# Fitting a minibinder to a NUDIX domain

How can a helical protein hold on to a surface made mostly of loops, where charged and nonpolar side chains lie side by side? Covering a nonpolar group is usually favorable, but covering a charge strips away water that something must replace. This is the problem that a NUDIX domain-containing protein from Pseudonocardiaceae poses for a 93-residue minibinder.

Target sequence: MELLPFDDYVAQLNRKRMSAGVLFYDAAGRVLLVEPSYKPHWDIPGGAVDAGEAPWTTAAREVREEIGIEPRLGRLLVIDYVTDDGRMPEGVAFVFDGGQLDQATVAELALTDPEIVSVRLCSLDDVASRVKPSLAARLRATLEALADGTTVLCEEGNPIGR

Starting binder sequence: MRRAIARARFLNPEQKEALLRVAESRIFDLSDEDDDPEIGALSLEELEEEFDRFLDENQEDFPPPDSVQELADVLRSIMERFTEFLEELLARR

This is the structural model for those sequences.
Amino acid sequence: MELLPFDDYVAQLNRKRMSAGVLFYDAAGRVLLVEPSYKPHWDIPGGAVDAGEAPWTTAAREVREEIGIEPRLGRLLVIDYVTDDGRMPEGVAFVFDGGQLDQATVAELALTDPEIVSVRLCSLDDVASRVKPSLAARLRATLEALADGTTVLCEEGNPIGR
Amino acid sequence: MRRAIARARFLNPEQKEALLRVAESRIFDLSDEDDDPEIGALSLEELEEEFDRFLDENQEDFPPPDSVQELADVLRSIMERFTEFLEELLARR
């Protein structure tokens, strides 16, 4: 800690934006994606962490809003550091274990958010074609963390130390 | 963009606010579009101006939505048509 007046020290602390997402999957290893109305690339359920809200609170809230279920969040699977890309400041993405959803359950989800056109269980090949490359990398790390019973630290979707 | 969206007669006030949020998100996404460098080179201000023109010229092509699901589909259609509008505009330059 530098020896600055307290208010100056606080004002100079760097900030990171945060996002929180949730991995849902089925027995076949497909993952749940949402199709937004405003862009061609798909995402996992989730969103930006609001002021005063913890990442796991955001994750649960976004699942309720986007796909209409009350999630039973499991452990944290991935922490992913995202660099400043000139448009968006640097940030940290959290991905939580949402558990299994089968196709019958997904087919009956009530979508009430006009920003979400559809939801779908997608194979990893489908994921690669629907999401941005950085999210595809993050989801691969997320599935590894799930399979290994671990939490994986990433930068831009790539596990550190690999 | 708010004034152009206010003129969108096919939407009620709540739906106009949804269109505003979706359009702002789309324009921000387009301003950094890697797959089409000409679109990605447009400024946010330029994209907003072209969205206003696009909407004013094309709003009668969109059906009034009667449900949240129809609204989501219409919003996606608007954003897809806007992207096509930009591609055509830039092809003529």
């Amino acid at each position: 800690m530098e020896l600055l007046p307290f208010d100056d020290y606080v004002a100079q602390l760097n900030r990171k934006r945060m996002s929180a997402g949730v991995l849902f999957y089925d027995a076949a290893g497909r993952v749940l994606l949402v199709e937004p109305s405003y862009k061609p690339h798909w995402d996992i359920p989730g969103g930006a962490v609001d002021a005063g809200e913890a990442p796991w609170t955001t994750a649960a809230r976004e699942v309720r809003e986007e796909i209409g279920i009350e999630p039973r969040l499991g452990r944290l699977l991935v922490i992913d550091y995202v660099t400043d890309d000139g448009r968006m400041p640097e940030g940290v993405a959290f991905v939580f274990d949402g558990g299994q959803l089968d196709q019958a359950t997904v087919a009956e989800l009530a979508l009430t958010d006009p920003e979400i056109v559809s939801v779908r269980l997608c194979s990893l090949d489908d994921v690669a074609s629907r999401v941005k490359p950085s999210l595809a990398a993050r989801l691969r790390a997320t599935l590894e963390a799930l399979a290994d019973g671990t939490t994986v630290l990433c930068e831009e979707g790539n596990p550190i130390g690999r | 963009m708010r004034r152009a969206i206010a003129r969108a007669r096919f939407l009620n006030p709540e739906q106009k606010e949804a269109l505003l949020r979706v359009a702002e998100s789309r324009i921000f996404d387009l301003s950094d579009e890697d797959d089409d460098p000409e679109i990605g080179a447009l400024s946010l201000e330029e994209l907003e101006e072209e969205f206003d023109r696009f909407l004013d010229e094309n709003q009668e092509d969109f059906p009034p939505p009667d449900s949240v699901q129809e609204l989501a589909d219409v919003l996606r259609s608007i954003m897809e048509r806007f992207t096509e509008f930009l591609e055509e505009l830039l092809a003529r330059r």

All structures and outcomes here are computed, not measured in a laboratory. Each trial alters the binder and is compared with the reference, the best design up to that point.

## The helices facing target Tyr38 and Pro114

What happens with valine in place of Arg26, asparagine in place of Asp29, tyrosine in place of Leu71 and valine in place of Leu75? Arg26 rests on target Tyr38, Asp29 meets target Lys39 and pairs with Lys132, and both leucines touch target Pro114. The result is a large predicted loss, with no reliable bound arrangement to show which substitution is responsible.

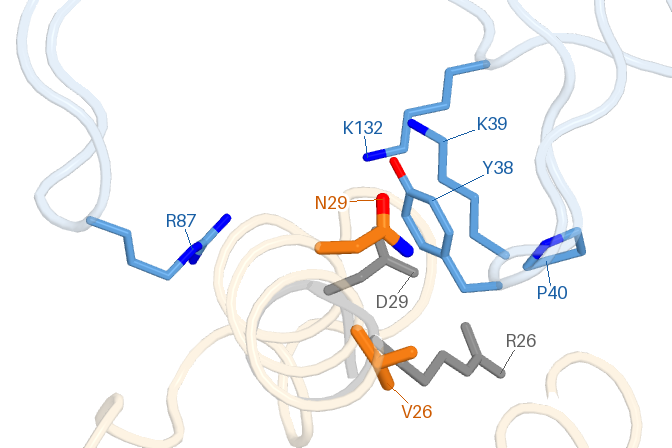
Asparagine in place of Asp29 and valine in place of Arg26 near target Tyr38, Lys39 and Lys132, with old side chains gray, new ones orange and target residues blue. Each close-up shows one of several predicted models, with close polar atoms joined by dashes; the text counts only contacts that most of the models share.

What does asparagine in place of Arg76 do? The arginine forms a salt bridge with target Glu35 and lies against target Ser37 and Val117. The substitution is predicted to impair binding severely, and the binder's placement becomes uncertain. A short, uncharged amide probably cannot replace the arginine's reach or its pairing with the acid.

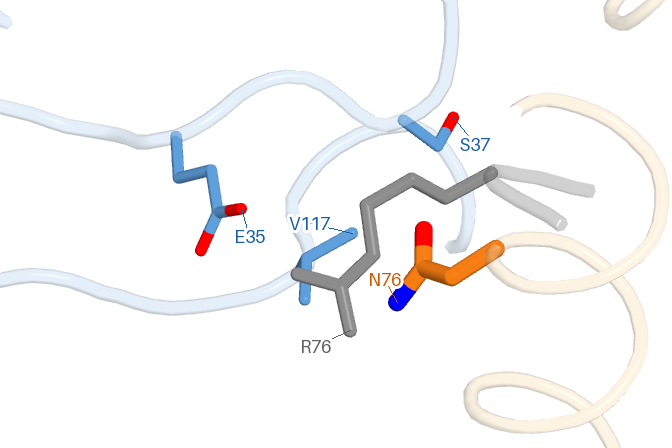
Asparagine in place of Arg76, overlaid on the reference pose beside target Glu35, Ser37 and Val117.

How does glutamine in place of Arg26 fare? The arginine lies against target Tyr38, and replacing it is predicted to be strongly deleterious. No dependable complex emerges, but the tyrosine ring may favor a long, positively charged neighbor, which neither glutamine nor the earlier valine supplies.

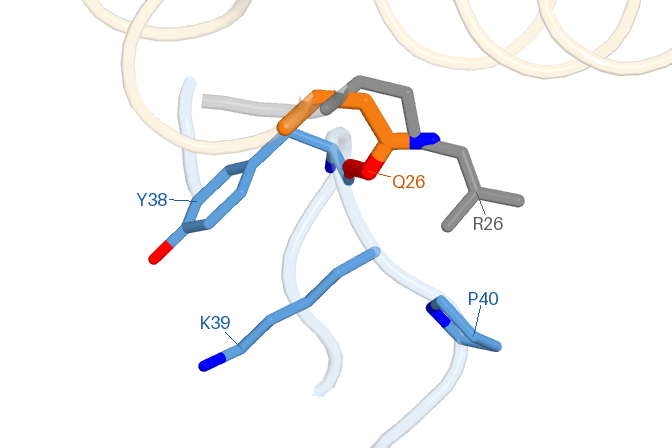
Glutamine in place of Arg26, with target Tyr38, Lys39 and Pro40.

What about isoleucine in place of Val22, histidine in place of Phe28, glutamate in place of Asp32 and tyrosine in place of Leu71? The original residues touch target Tyr38, Met88, Arg87 and Pro114, respectively, and Asp32 also sits near target Asp85. A large predicted loss follows. The binder has no clear placement, and the four effects cannot be separated.

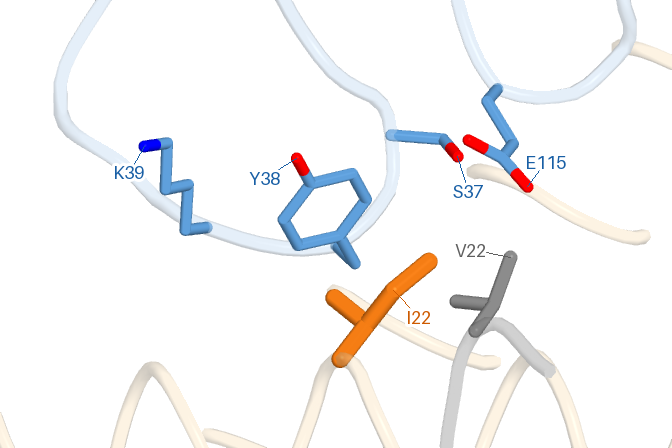
Isoleucine in place of Val22, overlaid on the reference pose near target Tyr38 and Glu115.

What follows from glutamine in place of Arg21, aspartate in place of Phe28, tryptophan in place of Ala72 and alanine in place of Leu75? Arg21 pairs with target Glu115, Phe28 touches target Met88, Ala72 meets target Pro114 and Val117, and Leu75 shares that proline. The set is predicted to impair binding greatly and leaves the pose unresolved. A lost salt bridge or crowding by tryptophan could contribute, though neither is tested alone.

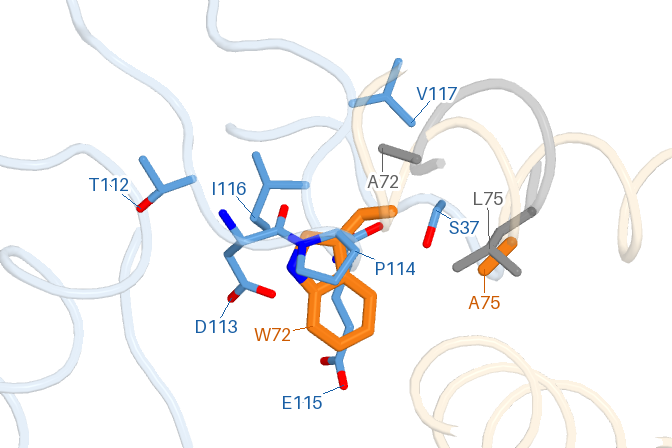
Tryptophan in place of Ala72 and alanine in place of Leu75, overlaid on the reference pose near target Pro114 and Val117.

## Along the binder's second helix

What does tyrosine in place of Phe28 change? The phenylalanine lies against target Met88. Adding a hydroxyl brings a large predicted gain, and this variant replaces the starting design as the reference. Tyr28 keeps no consistent contact with the target, so contacts do not explain the result.

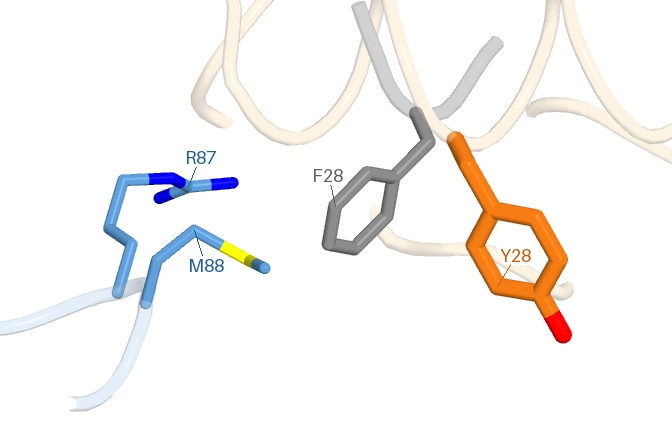
Tyrosine in place of Phe28, with target Arg87 and Met88.

What is the effect of lysine in place of Ser25? The serine touches target Tyr38. The substitution is predicted to improve binding and is carried forward. Lys25 still meets the ring and also reaches target Glu115, forming a salt bridge. It likely suits this spot because its hydrocarbon stem can cover the tyrosine while its charged tip pairs with the acid.

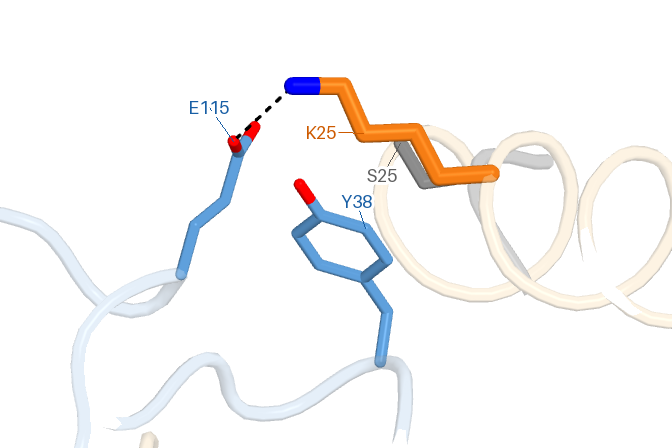
Lysine in place of Ser25, with target Tyr38 and Glu115.

How does glutamate in place of Asp32 compare? The aspartate sits close to another negative charge, target Asp85. The exchange is predicted to be neutral and is not kept. Glu32 rests on target Met88, but a longer acid apparently offers little net advantage.

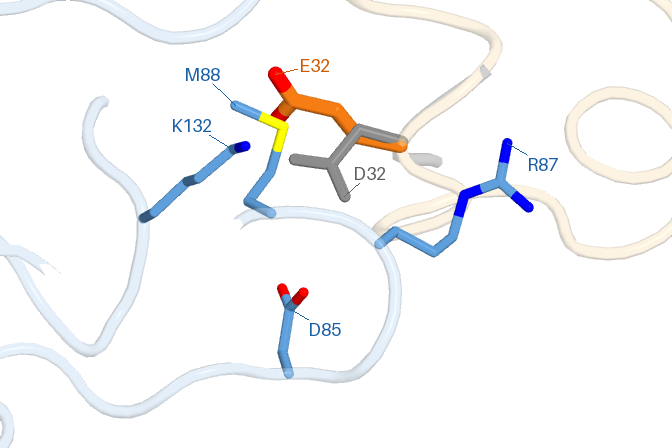
Glutamate in place of Asp32, with target Asp85, Arg87 and Met88.

## Around target Lys39 and Val117

What comes of tryptophan in place of Asp29, histidine in place of Val68 and isoleucine in place of both Asp73 and Arg76? Asp29 touches target Lys39, Val68 meets target Thr112 and Pro114, Asp73 grazes target Val117, and Arg76 bridges to target Glu35 while touching Ser37 and Val117. Together the substitutions are predicted to be strongly deleterious.

Trp29 adds contact with target Pro40, and His68 hydrogen-bonds to the backbone of target Leu111 and Ile116. However, Ile76 only brushes the target, and binder Leu71 and Ala72 leave target Pro114. Losing that packing and the salt bridge probably outweighs the additions.

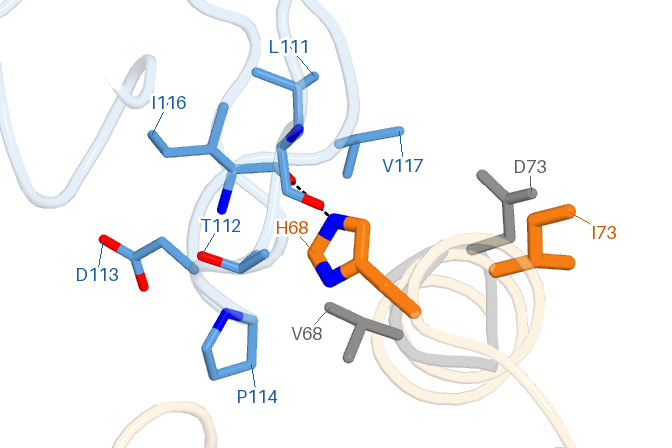
Histidine in place of Val68 and isoleucine in place of Asp73, with target Leu111, Pro114, Ile116 and Val117.

What about tyrosine in place of Asp29, which lies against target Lys39? Predicted binding is essentially unchanged, and the reference stays. Tyr29 covers target Lys39 and Pro40, and binder Arg26 gains a hydrogen bond to the backbone of target Tyr38. Binder Arg76 loses its packing against target Glu35, so the changes may cancel.

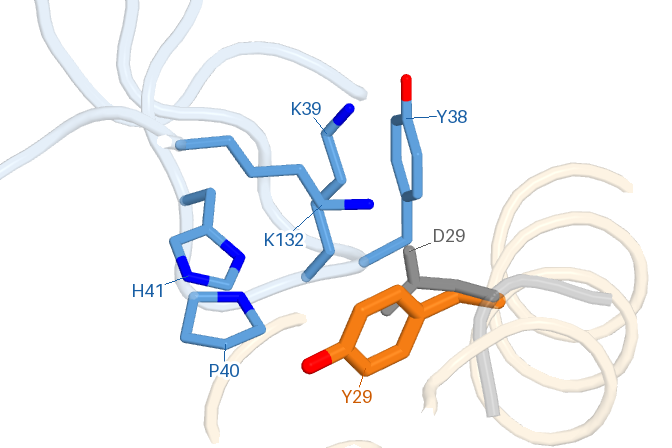
Tyrosine in place of Asp29, with target Tyr38, Lys39 and Pro40.

How does the binder respond to glutamate in place of Asp29, arginine in place of Val68, leucine in place of Gln69 and tryptophan in place of Asp73? Asp29 meets target Lys39, Val68 touches target Thr112 and Pro114, Gln69 has no regular partner, and Asp73 skims target Val117. The predicted loss is large.

Glu29 adds contact with target Tyr38, while Trp73 settles on target Val117 and Leu69 grazes it. Arg68 loses target Pro114, binder Arg76 no longer packs against target Glu35, and binder Asp34 approaches the like charge of target Asp85. Any of these shifts might contribute.

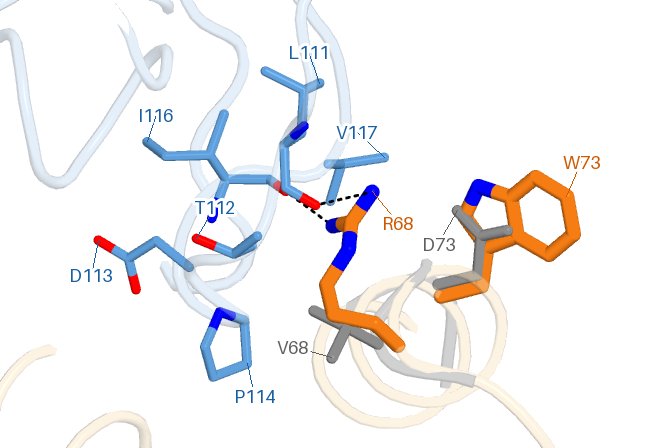
Arginine in place of Val68 and tryptophan in place of Asp73, with target Thr112, Pro114 and Val117.

What does arginine in place of Asp73 do? The aspartate makes only glancing contact with target Val117. Reversing the charge is predicted to be neutral, so the reference stands. Arg73 is just as peripheral, which may explain the indifference, although binder Arg76 again loses packing against target Glu35.

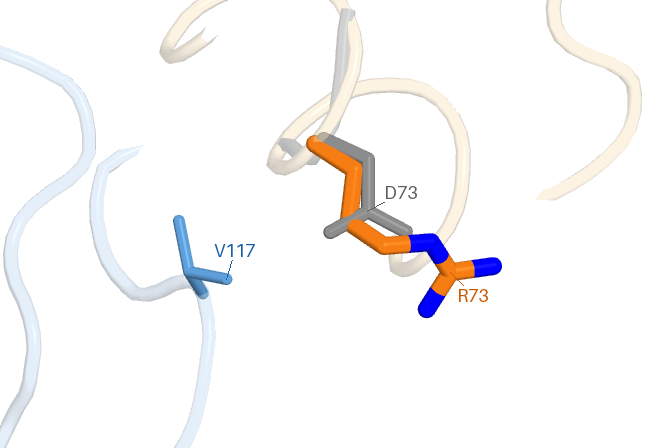
Arginine in place of Asp73, with target Val117.

## Around target Arg87 and Glu35

What happens with lysine in place of Ser31, phenylalanine in place of Asp32, arginine in place of Asp73 and lysine in place of Arg76? The Ser31 backbone hydrogen-bonds to target Arg87, Asp32 lies near target Asp85, Asp73 brushes target Val117, and Arg76 pairs with target Glu35. The combination is predicted to be beneficial, and all four substitutions enter the reference.

Phe32 lies against target Arg87 and Met88, while Lys31 only grazes that arginine. The backbones of binder Phe32 and Asp34 hydrogen-bond to target Arg87, and binder Glu33 gains a salt bridge and a backbone hydrogen bond with target Lys132. Lys76 retains the bridge to target Glu35 and adds a hydrogen bond to the backbone of target Pro36. Trading charge repulsion for packing plausibly helps, but no single substitution can be credited.

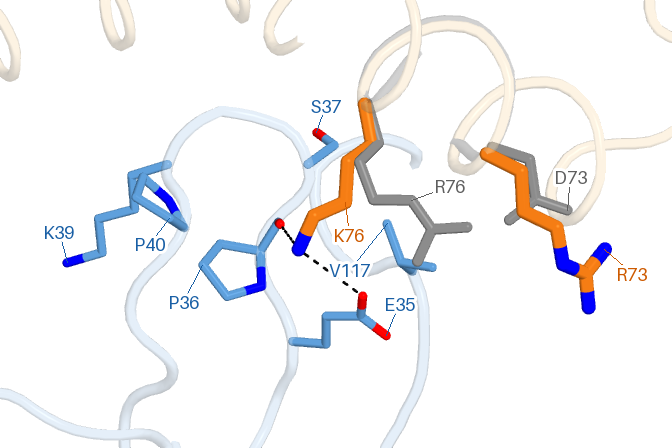
Lysine in place of Arg76 and arginine in place of Asp73, with target Glu35, Pro36 and Val117.

How does tyrosine in place of Phe32 fare? The phenylalanine rests on target Arg87 and Met88. There is no appreciable predicted change, and Phe32 stays. Tyr32 loses packing against the arginine but keeps its backbone hydrogen bond and the methionine contact, suggesting that either ring serves.

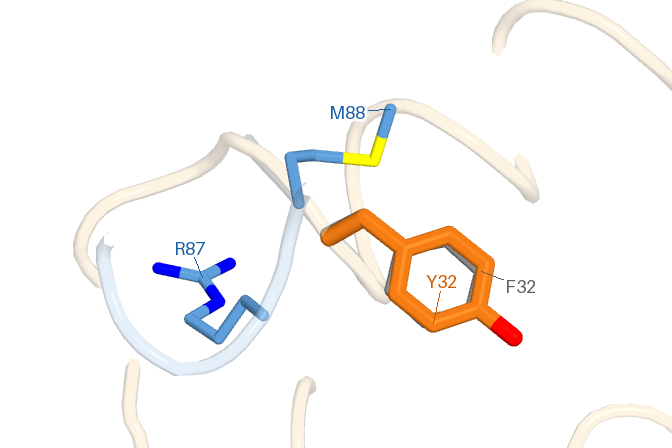
Tyrosine in place of Phe32, with target Arg87 and Met88.

What results from glutamate in place of Ala18, methionine in place of Ala72, alanine in place of Arg73 and asparagine in place of Lys76? Ala18 and Ala72 touch target Pro114, Arg73 skims target Val117, and Lys76 engages target Glu35, Pro36, Ser37 and Val117. The set is predicted to impair binding sharply, leaving no trustworthy pose. Asparagine at position 76 is a likely contributor, given its earlier effect alone, and larger neighbors may also crowd the target's Pro114.

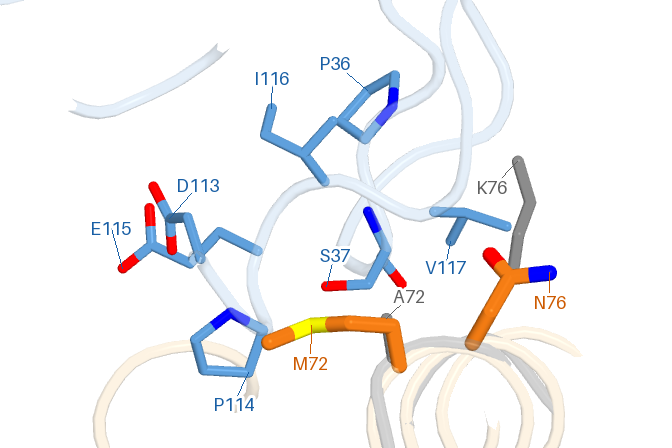
Asparagine in place of Lys76 and methionine in place of Ala72, overlaid on the reference pose near target Pro36, Pro114 and Val117.

What is the effect of glutamate in place of Lys31? The lysine scarcely reaches target Arg87. This trial gives a large predicted loss, and the lysine is retained. The binder cannot be placed reliably, so contacts offer no explanation. Since the earlier serine is compatible with a modelled complex, the trouble may be an extra acid in an already acidic stretch of the binder.

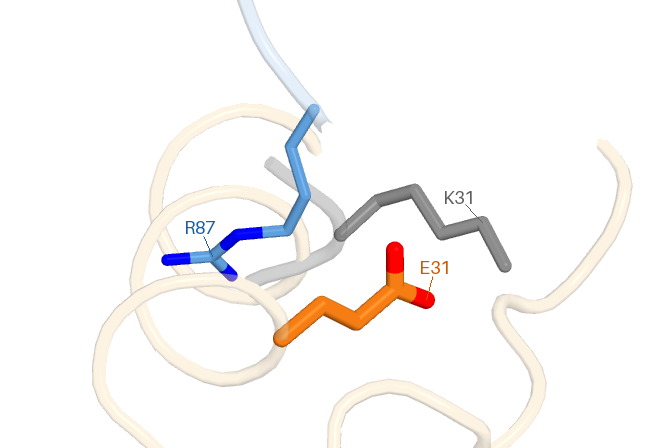
Glutamate in place of Lys31, overlaid on the reference pose beside target Arg87.

## The whole interface

Which design ranks highest? It is the one that adds Lys25, Tyr28, Lys31, Phe32, Arg73 and Lys76 to the starting framework, with a large predicted gain over the start and a confidently modelled interface.

Its sequence: MRRAIARARFLNPEQKEALLRVAEKRIYDLKFEDDDPEIGALSLEELEEEFDRFLDENQEDFPPPDSVQELARVLKSIMERFTEFLEELLARR

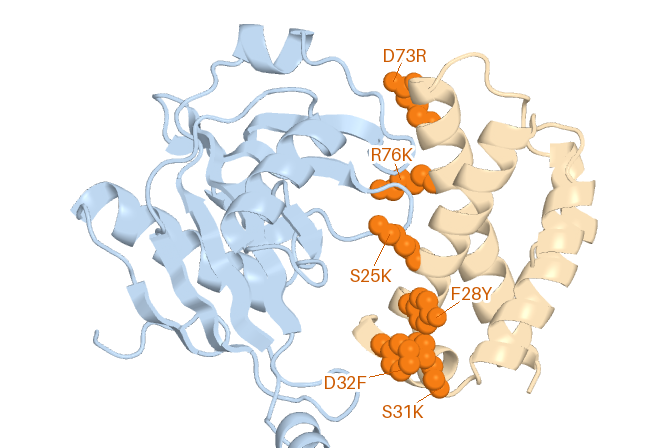
The final complex, with the target pale blue, the binder pale orange and side chains that differ from the start as orange spheres.

What does this target want from a binder? On helix 2, the predictions favor long, positive side chains: Arg21 and Lys25 pair with target Glu115, while Lys25 and Arg26 join nonpolar Val22 against target Tyr38. They prefer tyrosine to phenylalanine at position 28, for unclear reasons, and accept either at 32, beside target Met88. Binder Glu33 and the backbone of Asp34 supply polar contacts to target Lys132 and Arg87, respectively.

On helix 5, they favor lysine or arginine at position 76, facing target Glu35. Binder Val68, Leu71 and Ala72, with Ala18 from helix 2, give target Pro114 a small-to-medium aliphatic surround. Enlarging these residues looks risky, though the evidence comes only from combined substitutions. Binder positions 29 and 73 tolerate the single changes tried. The predictions argue most clearly against asparagine at 76, glutamine at 26 and glutamate at 31.